Mutational series of a minibinder against a Thermoproteus ASCH domain-containing protein

The target was an ASCH domain-containing protein from Thermoproteus.

Target sequence: MREEMGPILSFKEKYLERVLSGEKRVTIRLGALRPRFQLVYIACCGMLYGEAVITKVEYLRLRDIGEDVLREEGFGSLEEALSELRGLYPRIDLDDVVSVIRFSLIRRYEKPISINAIKRT

Starting binder sequence: SGKLTPEQQALYDKLPKQYQKQYPDIVEIFLKEAKKEKEENGSDESDEEIKDKVRTKVLKMLLNFYEELREQFGDPDAPGFPFNQ

In silico complex, binder last:
């Protein structure tokens, strides 16, 4: 279980425009993740597209995800959320602790930049 | 009002120009969250007290993030450094 997350918040390509438009403002991640900073880069596809601020992080079991979070993620049910998350976390189940991360986009880059431009060497 | 205390101004002046530009919008984000928490907790803090606390919180958060980015990438003036380009 990861205890700390870096300054990069990655998304699948299908969610990217909703994140960058400000429509998607919540994400569910496996584990009790503690952000090192409240500012994060929005990443997809090997690129960074902008910056967001994390406004709230909640830790709960996946089975306890509220209806509001399911709706904000675009899931019609907890079963659908589990199916989506298993695409990333094949062994995740309803008893696993997840992080519900709420964020607000603060800047969208005119030109995306390579993730490799910000990694330590 | 948007006036900073001398301590807050000193923090603000340490920020890179890009963060100085973003500061007002980030303050608004955290101000909305702080007012929501005040209503939920029943606190009697004035709007001025809340705004003052949020300003300091945001300034310190931005400086901490900038310092960590410098640590991760080294020279903040190097090509590809996101805050000085």
């Amino acid at each position: 279980m990861r205890e700390e997350m870096g300054p990069i918040l990655s998304f699948k390509e299908k969610y990217l425009e909703r994140v960058l438009s400000g429509e998607k403002r919540v994400t569910i991640r496996l584990g009790a993740l503690r952000p090192r900073f409240q500012l994060v880069y929005i990443a997809c596809c090997g690129m960074l597209y902008g910056e967001a601020v994390i406004t709230k992080v909640e830790y709960l079991r996946l089975r306890d995800i509220g209806e509001d979070v399911l709706r904000e993620e675009g899931f019609g049910s907890l079963e659908e959320a589990l199916s989506e998350l298993r695409g990333l976390y094949p062994r995740i189940d309803l008893d696993d602790v997840v992080s519900v991360i709420r964020f607000s986009l603060i800047r969208r880059y005119e030109k995306p930049i390579s993730i490799n431009a910000i990694k330590r060497t | 009002s948007g006036k900073l205390t001398p301590e807050q101004q000193a923090l603000y002046d340490k920020l890179p120009k890009q963060y100085q530009k973003q500061y007002p919008d980030i303050v608004e984000i955290f101000l909305k969250e702080a007012k929501k928490e005040k209503e939920e907790n029943g606190s009697d803090e004035s709007d001025e007290e809340i705004k003052d606390k949020v300003r300091t919180k945001v300034l310190k958060m931005l400086l901490n993030f900038y310092e960590e980015l410098r640590e991760q990438f080294g020279d903040p003036d190097a090509p590809g450094f996101p805050f000085n380009q």

All structures and effects on binding described here were computed, not measured, and reflect how a structure prediction model judged each interface.

The first trial applied Ile26Glu/Phe83Ser to the starting binder. Ile26, in helix 2, lay against target Ile106, while the loop residue Phe83 had no consistent partner. The result was a predicted loss of binding, so the start remained the current lead. The variant could not be placed reliably. A carboxylate probably suited the nonpolar Ile106 poorly, although the mutations were not separated.

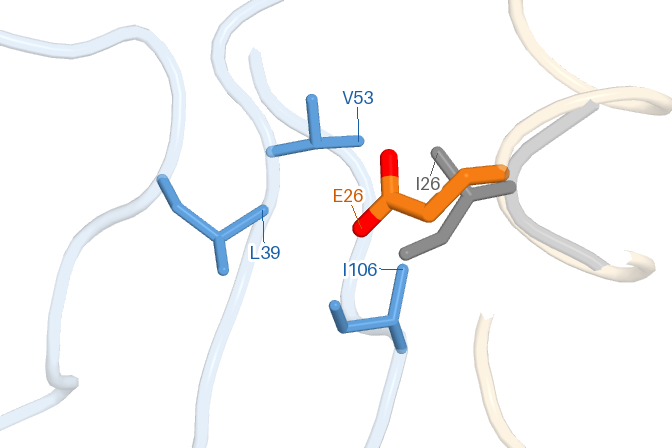
Ile26Glu is overlaid on the earlier pose near target Leu39, Val53 and Ile106, with the old side chain gray, the new one orange and target residues blue. Throughout, dashed lines are the polar contacts of just the one model drawn; the text counts only contacts that most of the models share.

Trial 2 tested Glu71Ser/Phe83Tyr. Glu71, in helix 3, grazed target Arg120, and Phe83 made no stable contact. Predicted binding was essentially unchanged, and the pair was dropped. The binder shifted, bringing its Ile26 against target Val53, but neither new side chain engaged the target consistently.

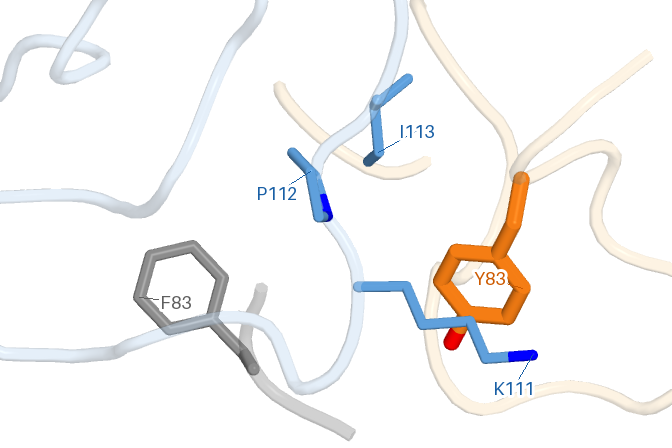
Phe83Tyr is shown near target Lys111, Pro112 and Ile113, with the old binder overlaid on the new pose.

Trial 3 introduced Phe73Tyr/Phe83Tyr, adding a hydroxyl to each ring. Of the two, only Phe73 in helix 3 had steady partners, target Ala117 and Ile118. Binding was predicted to stay about level, and the lead was retained. The modelled pose was too uncertain to show how either hydroxyl was accommodated.

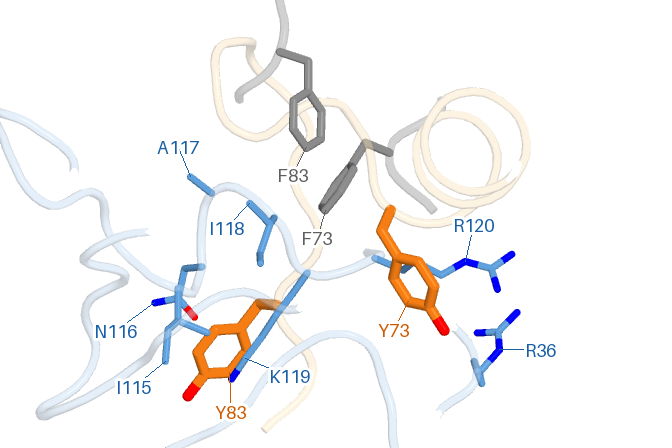
Phe73Tyr/Phe83Tyr is overlaid on the earlier pose near target Arg36 and Ile115 through Arg120.

In trial 4, Phe73Val replaced the ring resting on target Ala117 and Ile118 with a small branched group. The prediction was neutral, and the lead stood. Val73 reached only Ala117, and binder Gln22 left target Arg107, suggesting that the full ring was dispensable in this background.

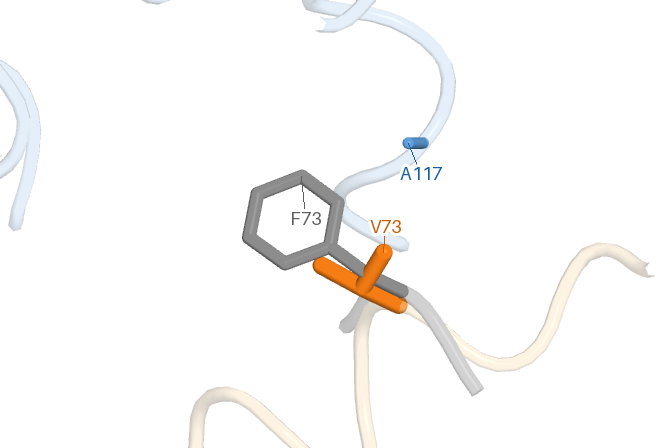
Phe73Val is shown beside target Ala117, with the old binder overlaid on the new pose.

Trial 5 made Asp25Gln in helix 2, where the aspartate had no persistent target contact. The mutation was predicted to boost binding, and this variant became the current lead. Gln25 settled against target Ile106, while binder Met61 lost contact with target Val53. The longer, neutral side chain probably reached a nonpolar surface that a short, charged one could not use.

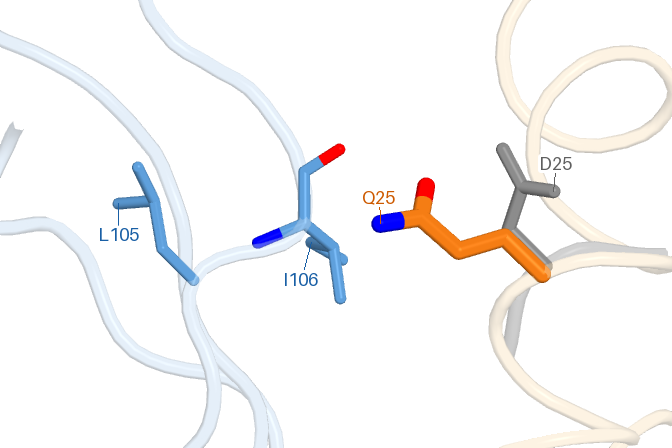
Asp25Gln is shown with target Leu105 and Ile106.

Trial 6 added Asn64Lys/Glu68His in helix 3. Asn64 had only brushed target Phe37, whereas Glu68 lay against it. A large predicted gain followed, and both mutations were carried forward. Lys64 lay along Phe37 and hydrogen-bonded to the backbone of target Arg36, and His68 kept the Phe37 contact. Binder Met61 and Leu62 also closed onto target Leu39, and Met61 regained target Val53. The new bond and closer seating of the helix plausibly contributed, but neither mutation could be credited alone.

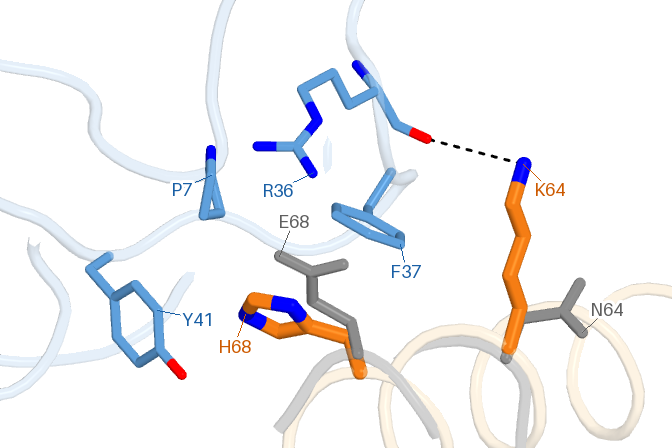
Asn64Lys/Glu68His is shown with target Pro7, Arg36, Phe37 and Tyr41.

Trial 7 examined Phe30Thr/Gln72Glu. Phe30 in helix 2 covered target Val53 and Thr55, and Gln72 in helix 3 met target Arg120 through packing and a backbone hydrogen bond. The pair was predicted to diminish binding sharply and was discarded. Thr30 hydrogen-bonded to target Gln38 instead, Glu72 only skimmed target Ile118 and Arg120, and binder Lys64 lost its bond to target Arg36. The new polar contact apparently could not offset these combined losses.

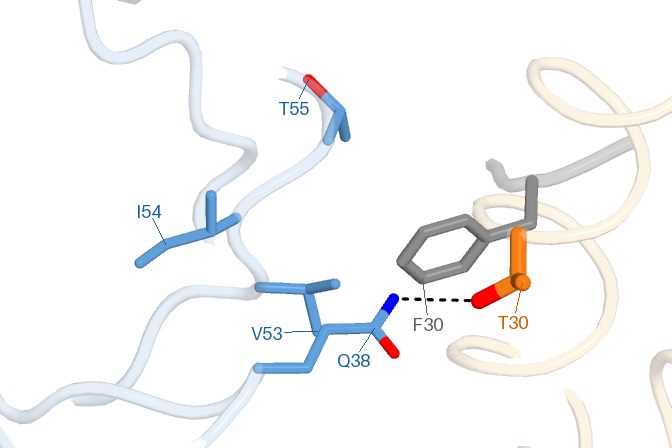
Phe30Thr is shown with target Gln38, Val53 and Thr55.

In trial 8, Ile26Glu/Glu33Asp altered helix 2 residues that touched target Ile106 and Thr55, respectively. The predicted loss was large, leaving the lead in place. No dependable pose emerged. As in trial 1, a charge beside Ile106 was a plausible cause, though shortening binder residue 33 may have added to it.

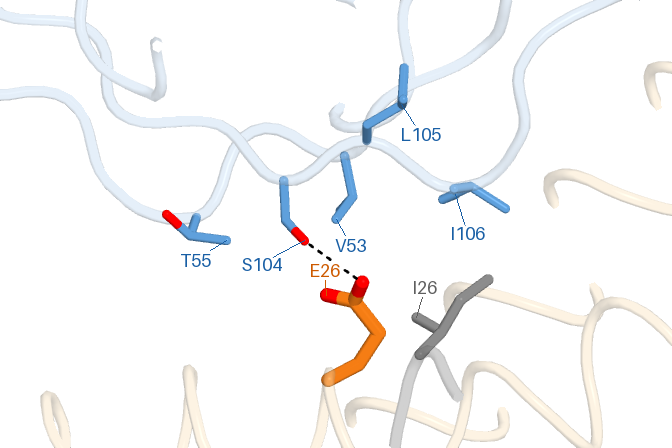
Ile26Glu is shown with target Val53, Thr55, Ser104 and Ile106.

Trial 9 combined Gln22Trp/Phe30Met. Gln22 in helix 2 made glancing contact with target Glu51, Ile106 and Arg107, and Phe30 spanned target Val53 and Thr55. This variant showed a predicted loss and was set aside. Trp22 lay against Ile106 and Arg107, but Met30 retained only Thr55. Uncovering Val53 may have outweighed both the tryptophan packing and new hydrogen bonds from binder Gln18 and Gln25.

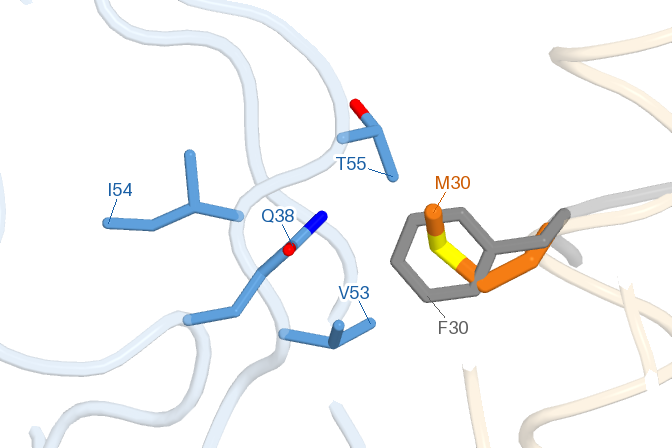
Phe30Met is shown with target Gln38, Val53 and Thr55.

Trial 10 tested Gln18Tyr/Phe83Trp. Gln18 in helix 2 leaned on target Arg107. In the current lead, Phe83 sat among target Tyr41, Leu48, Tyr109, Ile113 and Ile118, with a backbone hydrogen bond to Arg107. Little change in binding was predicted, and neither mutation was kept. Tyr18 hydrogen-bonded to target Glu51 and Arg107, but Trp83 lacked the Leu48 and Tyr109 contacts, and binder Gln85 released target Tyr109 and Lys111. Gains along the helix may have cancelled losses in the loop.

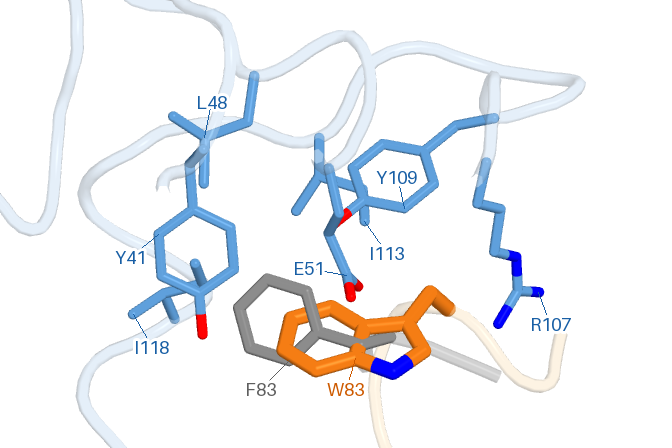
Phe83Trp is shown with target Tyr41, Leu48, Arg107, Tyr109, Ile113 and Ile118.

Trial 11 placed Tyr19Phe/Ile29Arg in helix 2. Tyr19 lightly touched target Leu39, and Ile29 rested on target Val53 and Ser104. The outcome was a large predicted loss, and the lead was unchanged. Phe19 found no steady partner. Arg29 hydrogen-bonded to Ser104 but left Val53 and approached the target's Arg25, so charge repulsion and lost nonpolar packing were likely contributors.

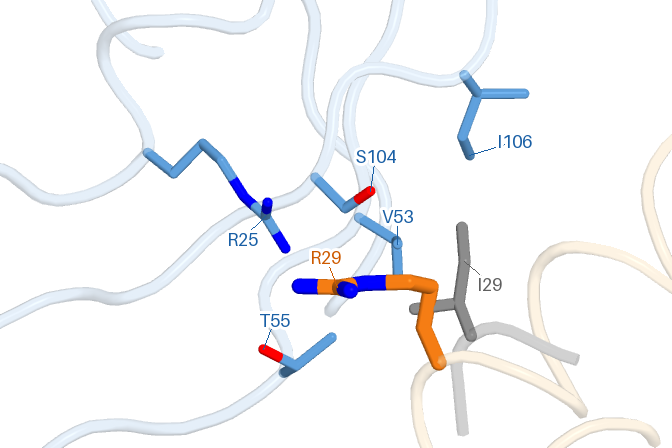
Ile29Arg is shown with target Arg25, Val53 and Ser104.

In trial 12, Phe30His alone changed the ring over target Val53 and Thr55. It was predicted to diminish binding greatly and was not kept. His30 held Val53 but lost Thr55. Consistent with the threonine and methionine variants, this patch appeared to need a broad, nonpolar ring.

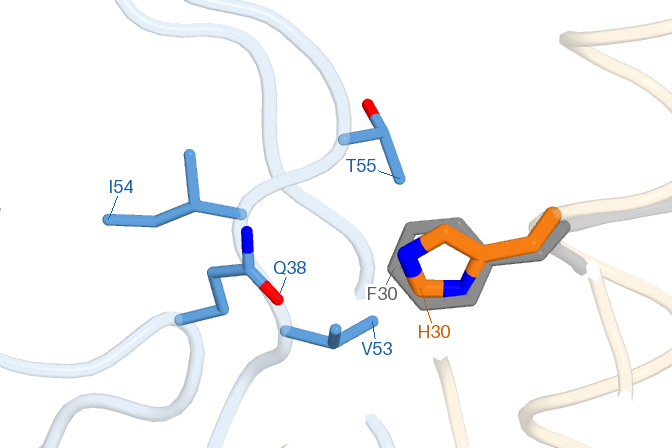
Phe30His is shown with target Gln38, Val53 and Thr55.

Trial 13 introduced Leu62Gln/His68Trp in helix 3, where Leu62 contacted target Leu39 and His68 contacted target Phe37. The pair gave a predicted gain, and the variant became the current lead. Gln62 stayed on Leu39, while Trp68 extended across Phe37 to target Pro7. Binder Gln22 and Gln25 gained hydrogen bonds to target Glu51 and the Ile106 backbone, respectively, although binder Phe83 lost its backbone bond to target Arg107. The larger indole plausibly buried more nonpolar surface, but its contribution was not isolated here.

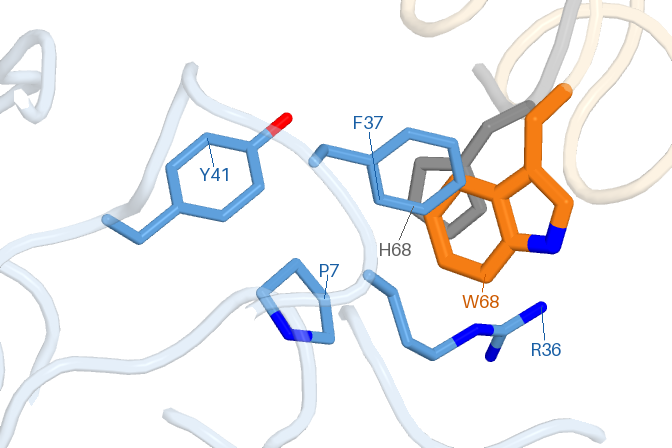
His68Trp is shown with target Pro7, Arg36, Phe37 and Tyr41.

Trial 14 used Gln72Asn to shorten a residue that had no lasting target contact in this lead. Predicted binding held about steady, and the lead was kept. Asn72 only brushed target Thr121, as might be expected at the edge of the interface.

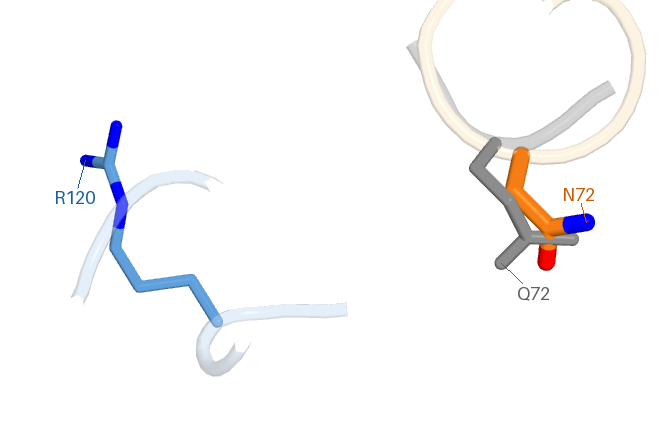
Gln72Asn is shown near target Arg120.

Trial 15 lengthened the same unengaged residue and gave it a positive charge through Gln72Arg. No appreciable change in binding was predicted, so glutamine stayed. Arg72 made marginal contact with target Ile118, Arg120 and Thr121, again suggesting a peripheral position.

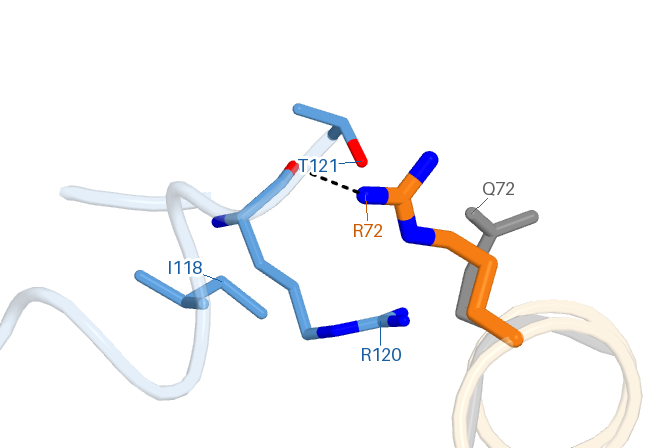
Gln72Arg is shown with target Ile118, Arg120 and Thr121.

Trial 16 examined Ile29Trp/Asn84Val. Ile29 sat against target Val53 and Ser104, while Asn84 in the loop had no regular partner. A large predicted loss ruled the pair out. Val84 remained unengaged, and Trp29 kept both contacts and added target Ile106. However, binder Gln25 lost its packing and hydrogen bond with Ile106, and binder Glu33 left target Thr55. The bulky ring may have displaced its neighbours on helix 2 from their partners.

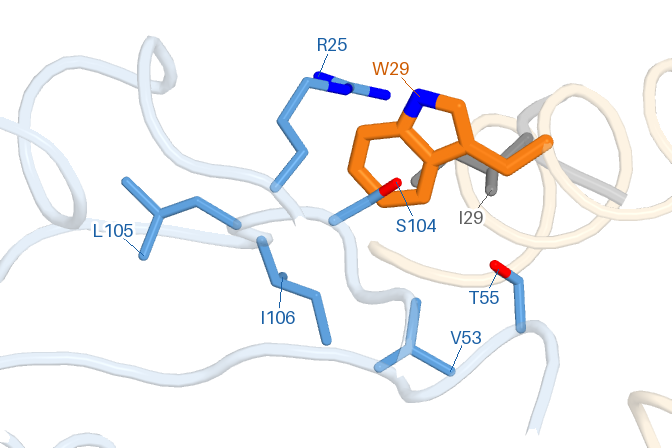
Ile29Trp is shown with target Val53, Thr55, Ser104 and Ile106.

In trial 17, Trp68Leu put an aliphatic side chain in place of the indole lying on target Pro7 and Phe37. The mutation was predicted to diminish binding substantially, and tryptophan was retained. Leu68 touched the same residues, so the contacts alone did not explain the result. A broad aromatic face probably covered the two target rings more fully than leucine could.

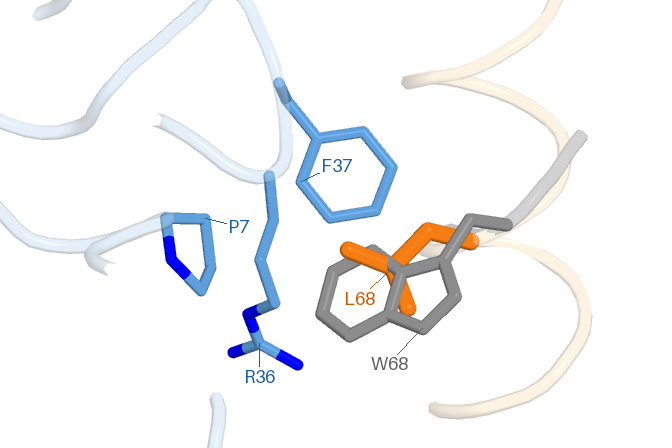
Trp68Leu is shown with target Pro7, Arg36 and Phe37.

Trial 18 made Leu69Met in helix 3, where leucine just reached target Tyr41. This brought a predicted loss, and the lead stood. Met69 pressed more closely on Tyr41, while binder Phe83 lost target Ala117 and regained its backbone bond to target Arg107. These mixed changes offered no clear explanation.

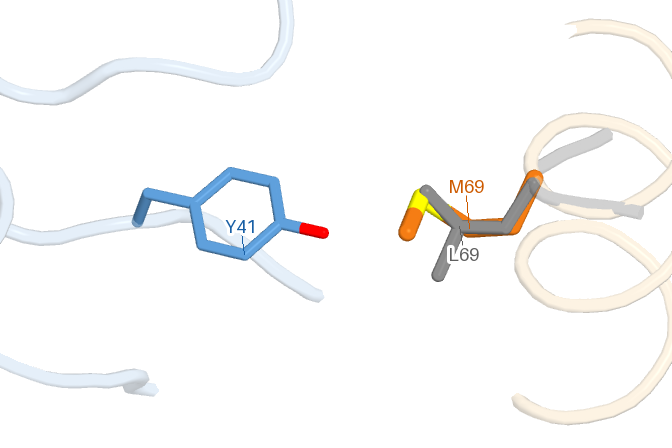
Leu69Met is shown beside target Tyr41.

Trial 19 tested Gln18Ile at a helix 2 position that now only grazed target Arg107. Predicted binding remained comparable, and the mutation was not adopted. Ile18 had no consistent contact, while binder Phe83 and Gln85 gained backbone hydrogen bonds to Arg107. Position 18 seemed to contribute little.

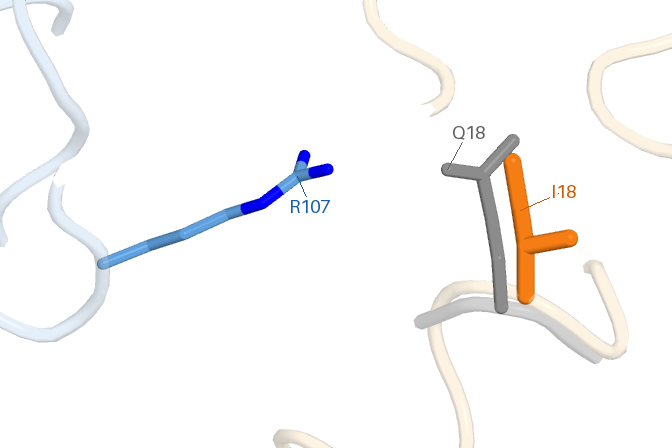
Gln18Ile is shown near target Arg107.

The best design overall was the lead from trial 13, which carried Asp25Gln/Leu62Gln/Asn64Lys/Glu68Trp. It showed a large predicted gain over the start, and its interface was modelled with confidence.

Final binder sequence: SGKLTPEQQALYDKLPKQYQKQYPQIVEIFLKEAKKEKEENGSDESDEEIKDKVRTKVLKMQLKFYEWLREQFGDPDAPGFPFNQ

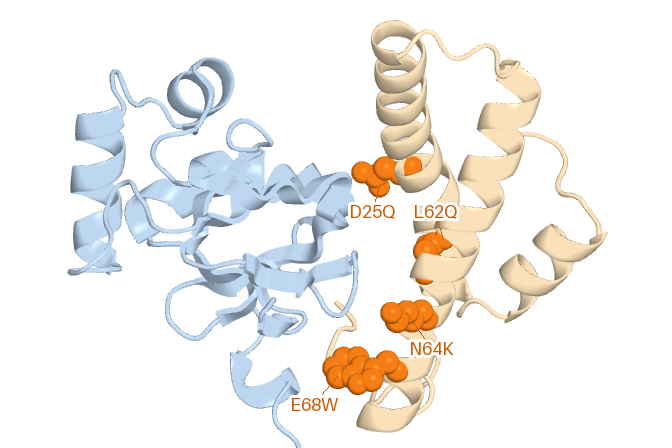
The final complex is shown with the target pale blue, the binder pale orange and the side chains that differ from the start as orange spheres.

Taken together, the predictions favored a binder that covered two largely nonpolar target patches and added hydrogen bonds at their margins. Over target Val53, Thr55, Ser104 and Ile106, binder helix 2 fared best with neutral glutamine at 25, isoleucines at 26 and 29, and phenylalanine at 30. Over target Pro7, Phe37 and Leu39, helix 3 fared best with a large aromatic at 68, a lysine at 64 reaching the target Arg36 backbone, and leucine at nearby position 69. Single mutations supported the preferences at 25, 30, 68 and 69, whereas those at 26, 29 and 64, and the glutamine at 62, rested on paired changes. Binder Met61, Phe65, Tyr66 and Gln85 also lined the final interface but were never varied, and the loop residue Phe83 lay against target Tyr41, Leu48, Ala117 and Ile118.

The predictions disfavored variants with a negative charge at binder position 26, a bulky or positive residue at 29, a polar or nonaromatic replacement at 30, leucine at 68 or methionine at 69. Positions 18, 71 and 73, and position 72 in the final lead, tolerated the substitutions tried without predicted benefit. New contacts did not appear to compensate for disturbing the packing on either main patch.